# Nanobody design against a Corynebacterium cupin

Target, a cupin from Corynebacterium: MADWTYIDGLADAHPGIEKTNYEIPRTDIKQAKPEVDLRGVTDGARVIRLAFRDGDVMPDHHAAAPILIMGQTGTVDISVEGADAPVTVTPGTGLHIGAKITHSLTALESATVTLLVLD

Starting nanobody (VHH), numbered sequentially along the chain: QVQLVESGGGLVQAGGSLRLSCAASGFTFDYVFIHWYRQAPGKEREWVAAILLSTGSTHYADSVKGRFTISRDNAKNTVYLQMNSLKPEDTAVYYCNVFILGAGKSDNDYWGQGTQVTVSA

The predicted pose of the binder on its target:
Amino acid sequence: MADWTYIDGLADAHPGIEKTNYEIPRTDIKQAKPEVDLRGVTDGARVIRLAFRDGDVMPDHHAAAPILIMGQTGTVDISVEGADAPVTVTPGTGLHIGAKITHSLTALESATVTLLVLD
Amino acid sequence: QVQLVESGGGLVQAGGSLRLSCAASGFTFDYVFIHWYRQAPGKEREWVAAILLSTGSTHYADSVKGRFTISRDNAKNTVYLQMNSLKPEDTAVYYCNVFILGAGKSDNDYWGQGTQVTVSA
């Protein structure tokens, strides 16, 4: 790899119809899941954009490696195993989650986050 | 249970072509990334290319852009790396990696045993 890597597109929104601004009721949409895209692979990290429409959910899961989730646009609640309440992530904030700790993400509005998988 | 087998390596002269295969099955998740990595003797492992199985979206390291193409055949549960215009610098063991985002309680990162590619001058 080169000594540096430029990564763009981290704030790009979900291309689908927004729940709050749609001409068709959201109940007619088959899947309320975020858009996922790989934006880069660096030494020690995979950089993934998660783009949520209002109310999109990534359900309970974990990763084999530690992760860092950083807010880019909007607001996402992250429920973490062992925590009493969800952690709210907004632009300029982030959440580190240890390996094999179960978590889920729920968008409270149209939102994007950067997921770093810390290999 | 995730199963992952690489094949298609071999010896080829510079300027030649080779197609690697990664047969990858045993997962039912929405967000599965298949990566190719390579490691030359005495060097760090290097990422080469990736494909997101749900959308077919592809990504490449700068060192291989325009020469390598990653693709999929969902009917065969197989991802291919087409390597064209091969150079001696492409000599390495090539590894297929399955990364699963949102795998629930399952492990989310799987590696193959590797397949050797040797490019002679």

All structures and binding changes here are computed predictions, not laboratory measurements.

Trial 1. F99L changes a CDR3 residue that rests against target Arg46 and Val117. The model reports improved binding, and this variant becomes the current lead. Leu99 keeps only the Arg46 contact, but binder Phe33, Glu46 and Leu52 now reach target Asp37, Met1 and Val36, respectively. The smaller side chain may let the surrounding surface settle closer.

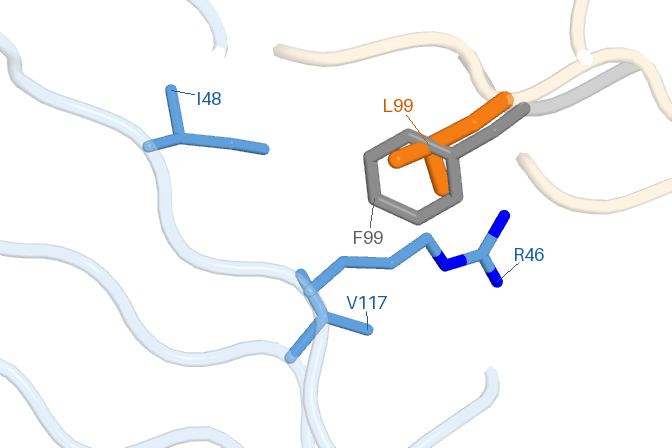
F99L near target Arg46, Ile48 and Val117, with the old side chain gray, the new one orange and target residues blue. Each close-up shows one of several predicted models, with close polar atoms joined by dashes; the text follows the consensus of the predictions, so the two can differ.

Trial 2. T55Y+L99S+D109I replaces Thr55, which grazes target Lys19, along with Leu99 and Asp109, which meet target Arg46 through packing and a salt bridge. This binder is predicted to fall far short of the current lead. No reliable complex emerges. Disrupting these Arg46 contacts is a plausible cause, though the bulky Tyr55 could also contribute.

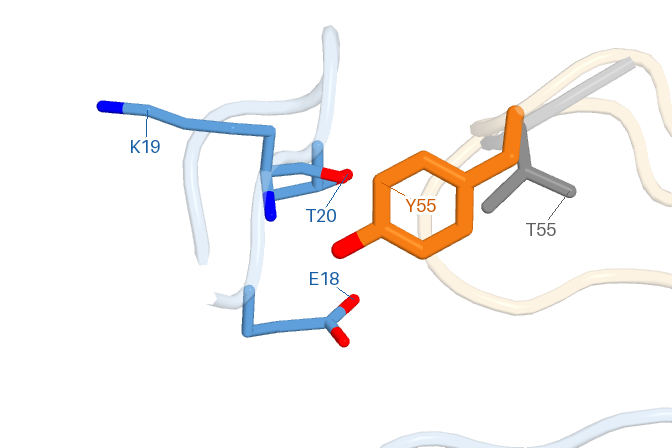
T55Y overlaid on the earlier pose, near target Glu18, Lys19 and Thr20.

Trial 3. In Y31L+S106N, the outgoing Tyr31 of CDR1 touches target Lys33, Val36 and Met58 and hydrogen-bonds to the Pro34 backbone, while Ser106 only brushes target His62. The mutant's predicted binding is greatly diminished. Leu31 retains Val36 and Met58 but loses Lys33 and the hydrogen bond, and Asn106 stays marginal. Binder Phe33 and Leu101 also lose target Ile48 and Leu115, suggesting looser hydrophobic packing.

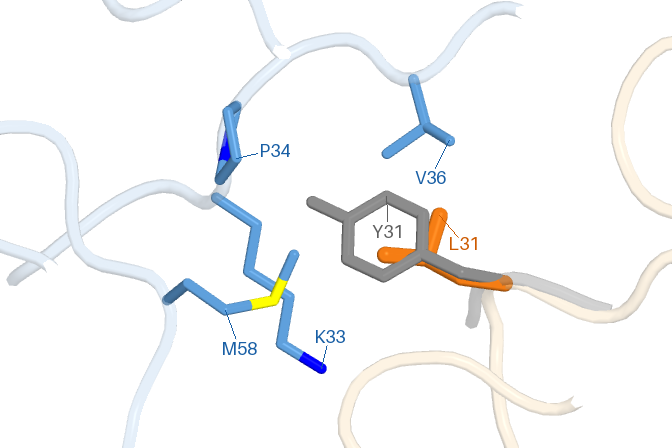
Y31L beside target Lys33, Pro34, Val36 and Met58.

Trial 4. F29S+L99F+D107E alters Phe29, which has no consistent target contact, Leu99 against target Arg46, and Asp107, which pairs with target Lys100. Predicted affinity stays about level with the current lead, which is kept. Phe99 regains target Val117 and binder His59 hydrogen-bonds to target Asp37, while Glu107 loses the salt bridge. Gains and losses may roughly cancel.

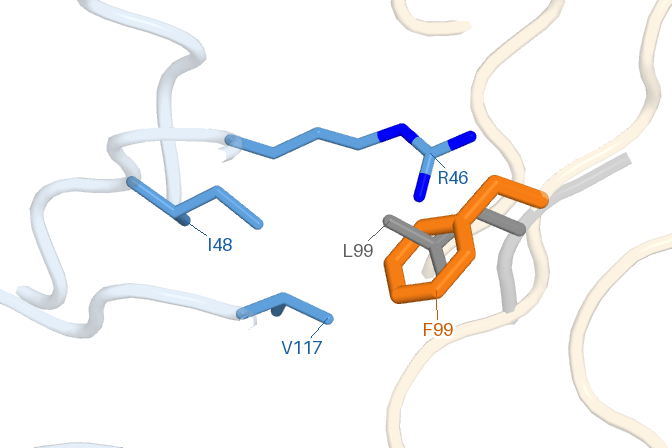
L99F beside target Arg46, Ile48 and Val117.

Trial 5. L53V+T55Y changes CDR2, where Leu53 leans on target Tyr22 and Thr55 skims target Lys19. The expectation is much weaker binding. The model cannot place this binder with confidence. Valine may be too short to reach Tyr22, or tyrosine too large at position 55; neither is tested alone.

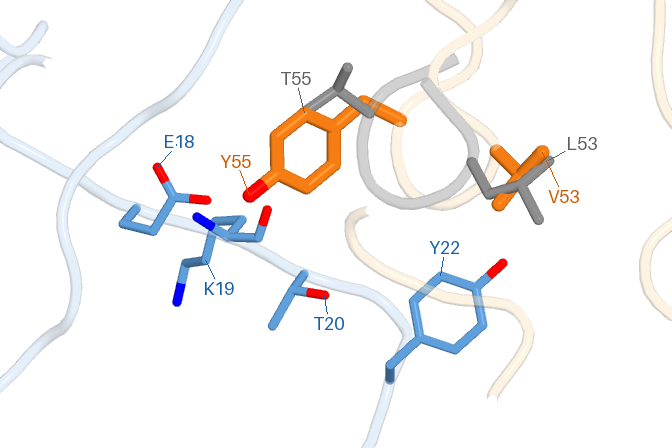
L53V+T55Y overlaid on the earlier pose, near target Glu18, Lys19, Thr20 and Tyr22.

Trial 6. A50L enlarges a CDR2 residue in light contact with target Leu38. With leucine swapped in, the nanobody is predicted to be a far weaker binder. No dependable pose is found. Although leucine matches its neighbor's hydrophobic character, there is probably too little room for it.

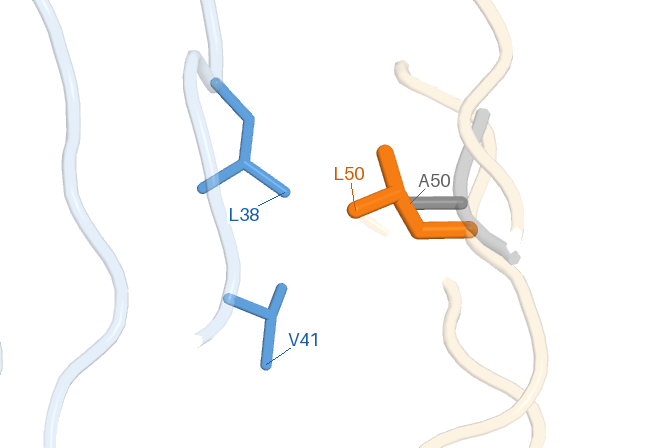
A50L near target Leu38 and Val41.

Trial 7. D109G removes a CDR3 side chain that forms a salt bridge with target Arg46 but lies near the like-charged target Asp119. The model reports impaired binding. Gly109 makes no lasting contact and the pose shifts: binder His35 gains a hydrogen bond to Arg46, while binder Leu52 and Asp107 lose target Val36 and Lys100. A polar partner for Arg46 seems useful here.

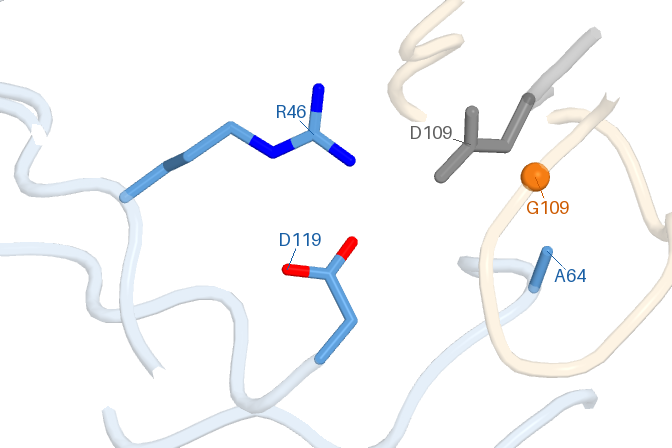
D109G near target Arg46, Ala64 and Asp119.

Trial 8. L99P puts proline in place of the leucine lying against target Arg46. This binder underperforms the current lead in the prediction. It docks differently, with Pro99 against target Tyr22. Proline restricts the backbone and lacks an amide hydrogen, so it may distort the base of CDR3.

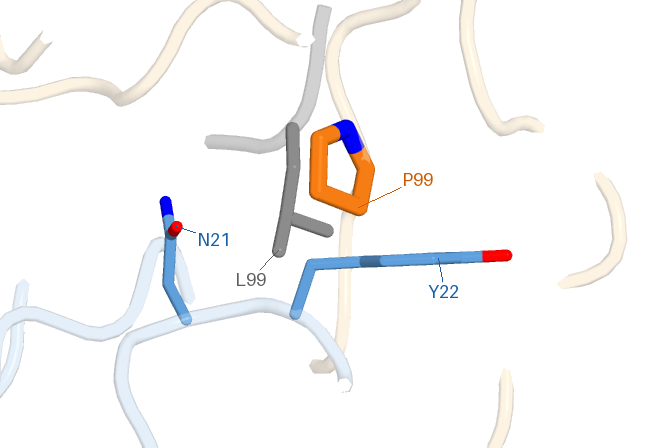
L99P near target Asn21 and Tyr22, with the earlier binder overlaid on the new pose.

Trial 9. T28I+S57D replaces Thr28, just within reach of target Pro25, and Ser57, which hydrogen-bonds to target Asp37. The mutant's predicted binding is enhanced, and it becomes the current lead. Ile28 has no stable contact, Asp57 sits near the like-charged Asp37, and binder Phe33 loses target Asp37 and Ile48. These contacts do not explain the gain.

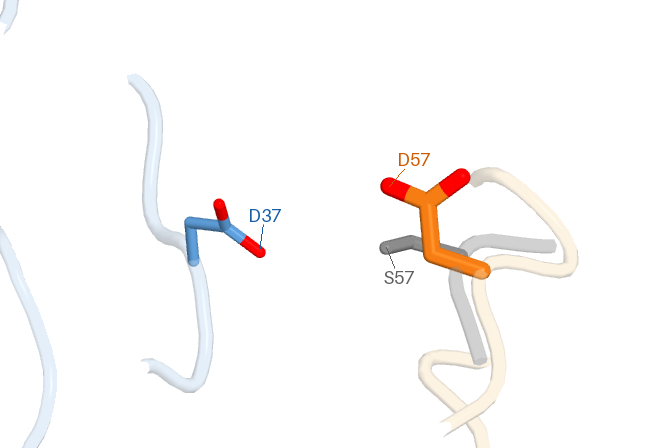
S57D beside target Asp37.

Trial 10. D57S+L99F+K105R changes Asp57 near target Asp37, Leu99 against target Arg46, and Lys105 at the fringe of target His62. Relative to the current lead, predicted affinity drops. Phe99 touches target Arg46, Ile48 and Val117, Ser57 and Arg105 make only glancing contact, and binder Asp107 loses its salt bridge to target Lys100. The extra hydrophobic contact brings no net benefit, though the cause of the drop is unclear.

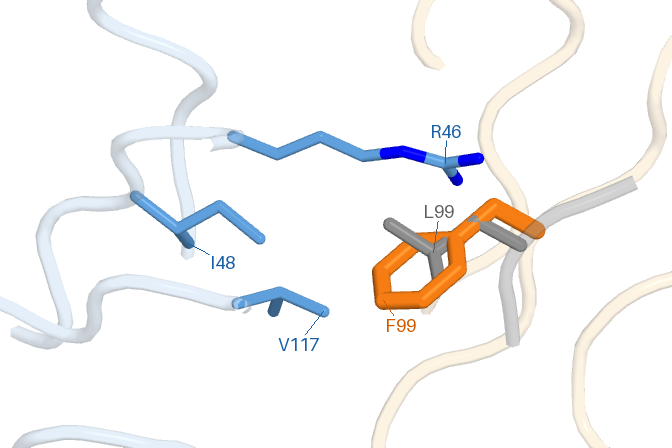
L99F among target Arg46, Ile48 and Val117.

Trial 11. L99I exchanges the leucine next to target Arg46 for its isomer. Binding is expected to weaken sharply. The model finds no convincing complex. Since size and hydrophobicity hardly change, shape probably matters: isoleucine branches right beside the backbone, unlike leucine and phenylalanine.

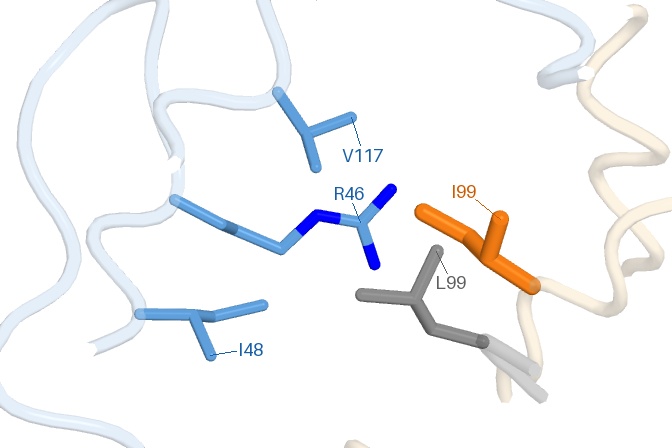
L99I overlaid on the earlier pose, near target Arg46, Ile48 and Val117.

Trial 12. I28T+L99F restores two starting residues, replacing Ile28, which has no regular target contact, and Leu99 beside target Arg46. The swap gives a weaker predicted binder. Phe99 again adds target Val117 and binder His59 hydrogen-bonds to the target Leu38 backbone, but binder Asp30 and Leu52 lose packing against target Lys33 and Val36. As trial 1 suggests, the ring may hold other parts of the binder away.

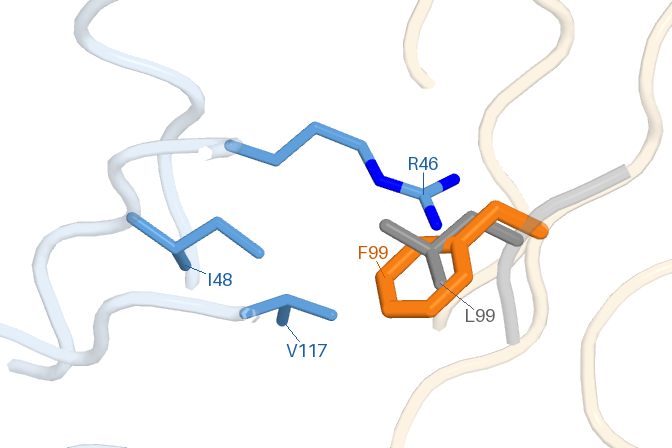
L99F next to target Arg46, Ile48 and Val117.

Trial 13. Y31M replaces the tyrosine that hydrogen-bonds to the target Pro34 backbone and sits against target Val36 and Met58. The model reports severely impaired binding. No trustworthy pose results. Methionine has neither the hydroxyl nor the rigid ring, which this particular lead may depend on.

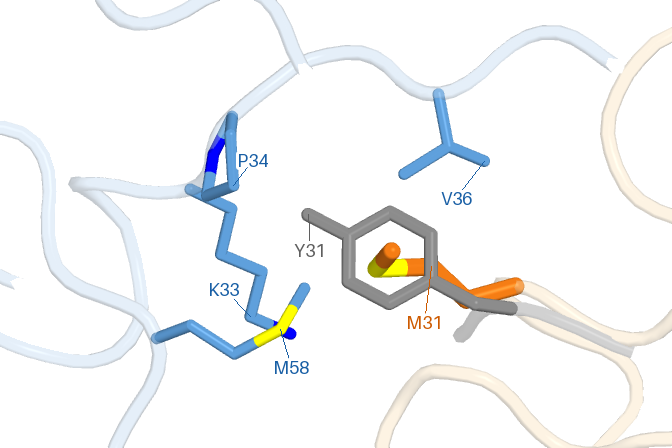
Y31M overlaid on the earlier pose, near target Lys33, Pro34, Val36 and Met58.

Trial 14. I28T+Y31M+D109Q changes Ile28, which makes no persistent contact, Tyr31 against target Pro34, Val36 and Met58, and Asp109 between target Arg46 and Asp119. This binder is predicted to outperform the current lead and replaces it. Thr28 grazes target Pro25, and Met31 keeps only Val36. Gln109 hydrogen-bonds to both Arg46 and Asp119, while binder Tyr37 and His59 gain hydrogen bonds to Arg46 and the target Leu38 backbone. A neutral amide can donate and accept hydrogen bonds without repelling Asp119, which may explain why Met31 is now tolerated. D109Q is never tested alone, so the gain belongs to the combination.

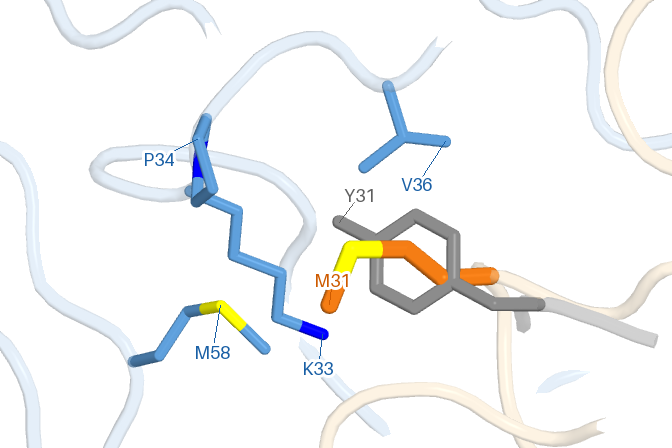
Y31M beside target Lys33, Pro34, Val36 and Met58.

Trial 15. M31Y+G102P replaces Met31, on target Val36, and Gly102, which brushes target Met58 and His61. The mutant's predicted binding is diminished. Tyr31 recovers the hydrogen bond to the target Pro34 backbone and Pro102 presses against Met58 and His61, but binder Leu52 and His59 lose target Val36 and the Leu38 backbone bond. The local gains may come at the expense of CDR2's fit.

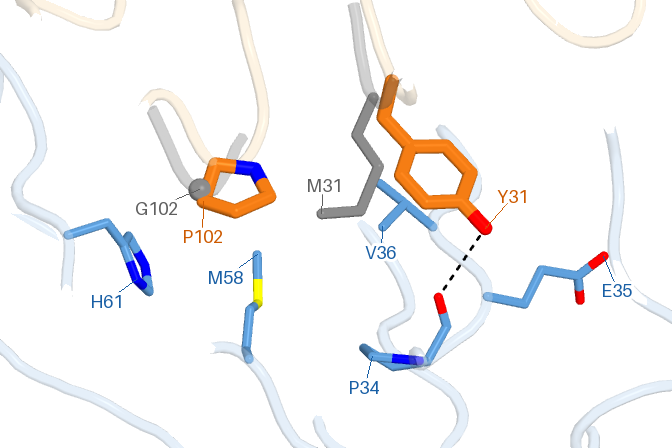
M31Y+G102P near target Pro34, Glu35, Val36, Met58 and His61.

Trial 16. F33P+L52K+G102Q alters Phe33, which covers target Val36, Asp37 and Leu38, Leu52 against Val36, and Gly102 near target Met58 and His61. Against the current lead, predicted affinity falls steeply. The binder's placement is uncertain. Losing an aromatic ring and bringing a charge to a largely hydrophobic patch are both plausible causes.

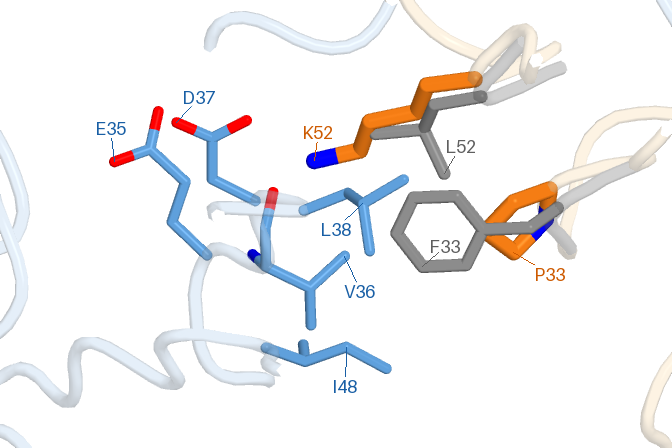
F33P+L52K overlaid on the earlier pose, near target Val36, Asp37, Leu38 and Ile48.

Trial 17. H59D+N108L+Q109N replaces three hydrogen-bonding residues: His59 bonds to the target Leu38 backbone, Asn108 to the target Ala64 backbone, and Gln109 to target Arg46 and Asp119. The expected result is far weaker binding. No credible complex is modelled. Asp59 may repel target Asp37, the Leu108 side chain cannot hydrogen-bond, and Asn109 may be too short, but these effects cannot be separated.

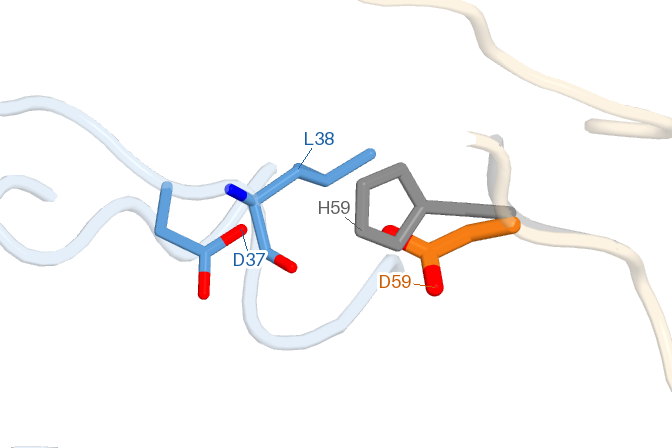
H59D overlaid on the earlier pose, near target Asp37 and Leu38.

Trial 18. F33A removes the ring lying across target Val36, Asp37 and Leu38. With alanine swapped in, the nanobody is a much weaker predicted binder. It has no well-defined pose. This single mutation points to Phe33 as an anchor whose bulk a methyl group cannot replace.

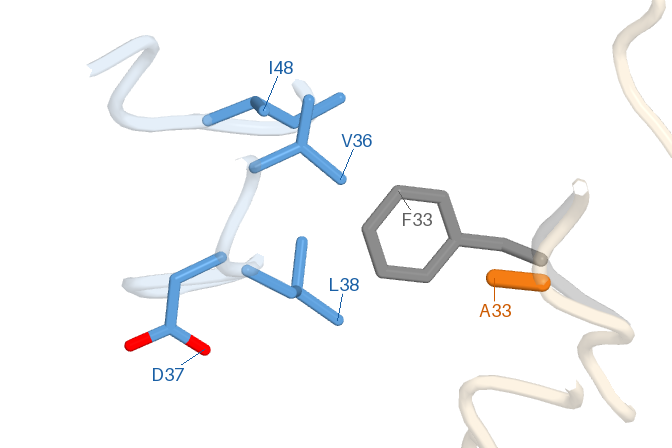
F33A overlaid on the earlier pose, near target Val36, Asp37, Leu38 and Ile48.

The best design overall comes from trial 14 and differs from the start by Y31M+S57D+F99L+D109Q. It is predicted to bind far better than the starting nanobody, with a confidently modelled interface.

Final sequence: QVQLVESGGGLVQAGGSLRLSCAASGFTFDMVFIHWYRQAPGKEREWVAAILLSTGDTHYADSVKGRFTISRDNAKNTVYLQMNSLKPEDTAVYYCNVLILGAGKSDNQYWGQGTQVTVSA

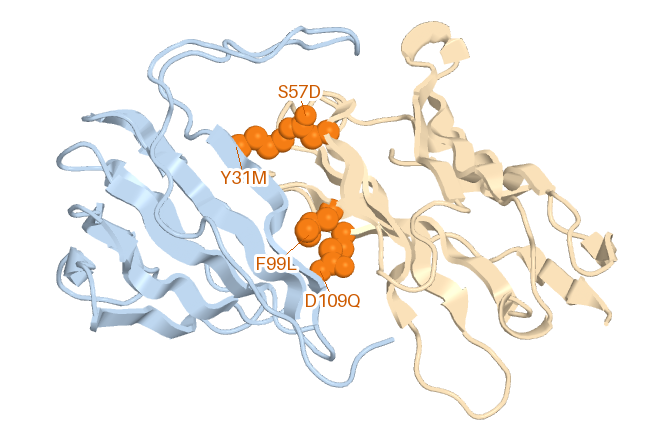
The final complex, with the target pale blue, the binder pale orange and the side chains that differ from the start as orange spheres.

The predictions favor hydrophobic cover over target Val36, Leu38, Val41 and Ile48. Binder Phe33 is central, supported by Met31, Trp47, Leu52 and Leu101. Around target Arg46 they favor binder Leu99 for packing and neutral hydrogen-bonding side chains: His35, Tyr37, Asn97 and Gln109, the last also reaching target Asp119. Binder His59 and Asn108 bond to the target backbone at Leu38 and Ala64, and Asp30 pairs with target Lys33.

On the binder, the predictions argue against shrinking Phe33, leucine at position 50, isoleucine or proline at 99, and glycine at 109. Tyr55 is suspect, though seen only in combinations. Position 31 depends on context, with methionine favored only alongside I28T+D109Q, and added contacts at 99 or 102 do not by themselves signal stronger predicted binding.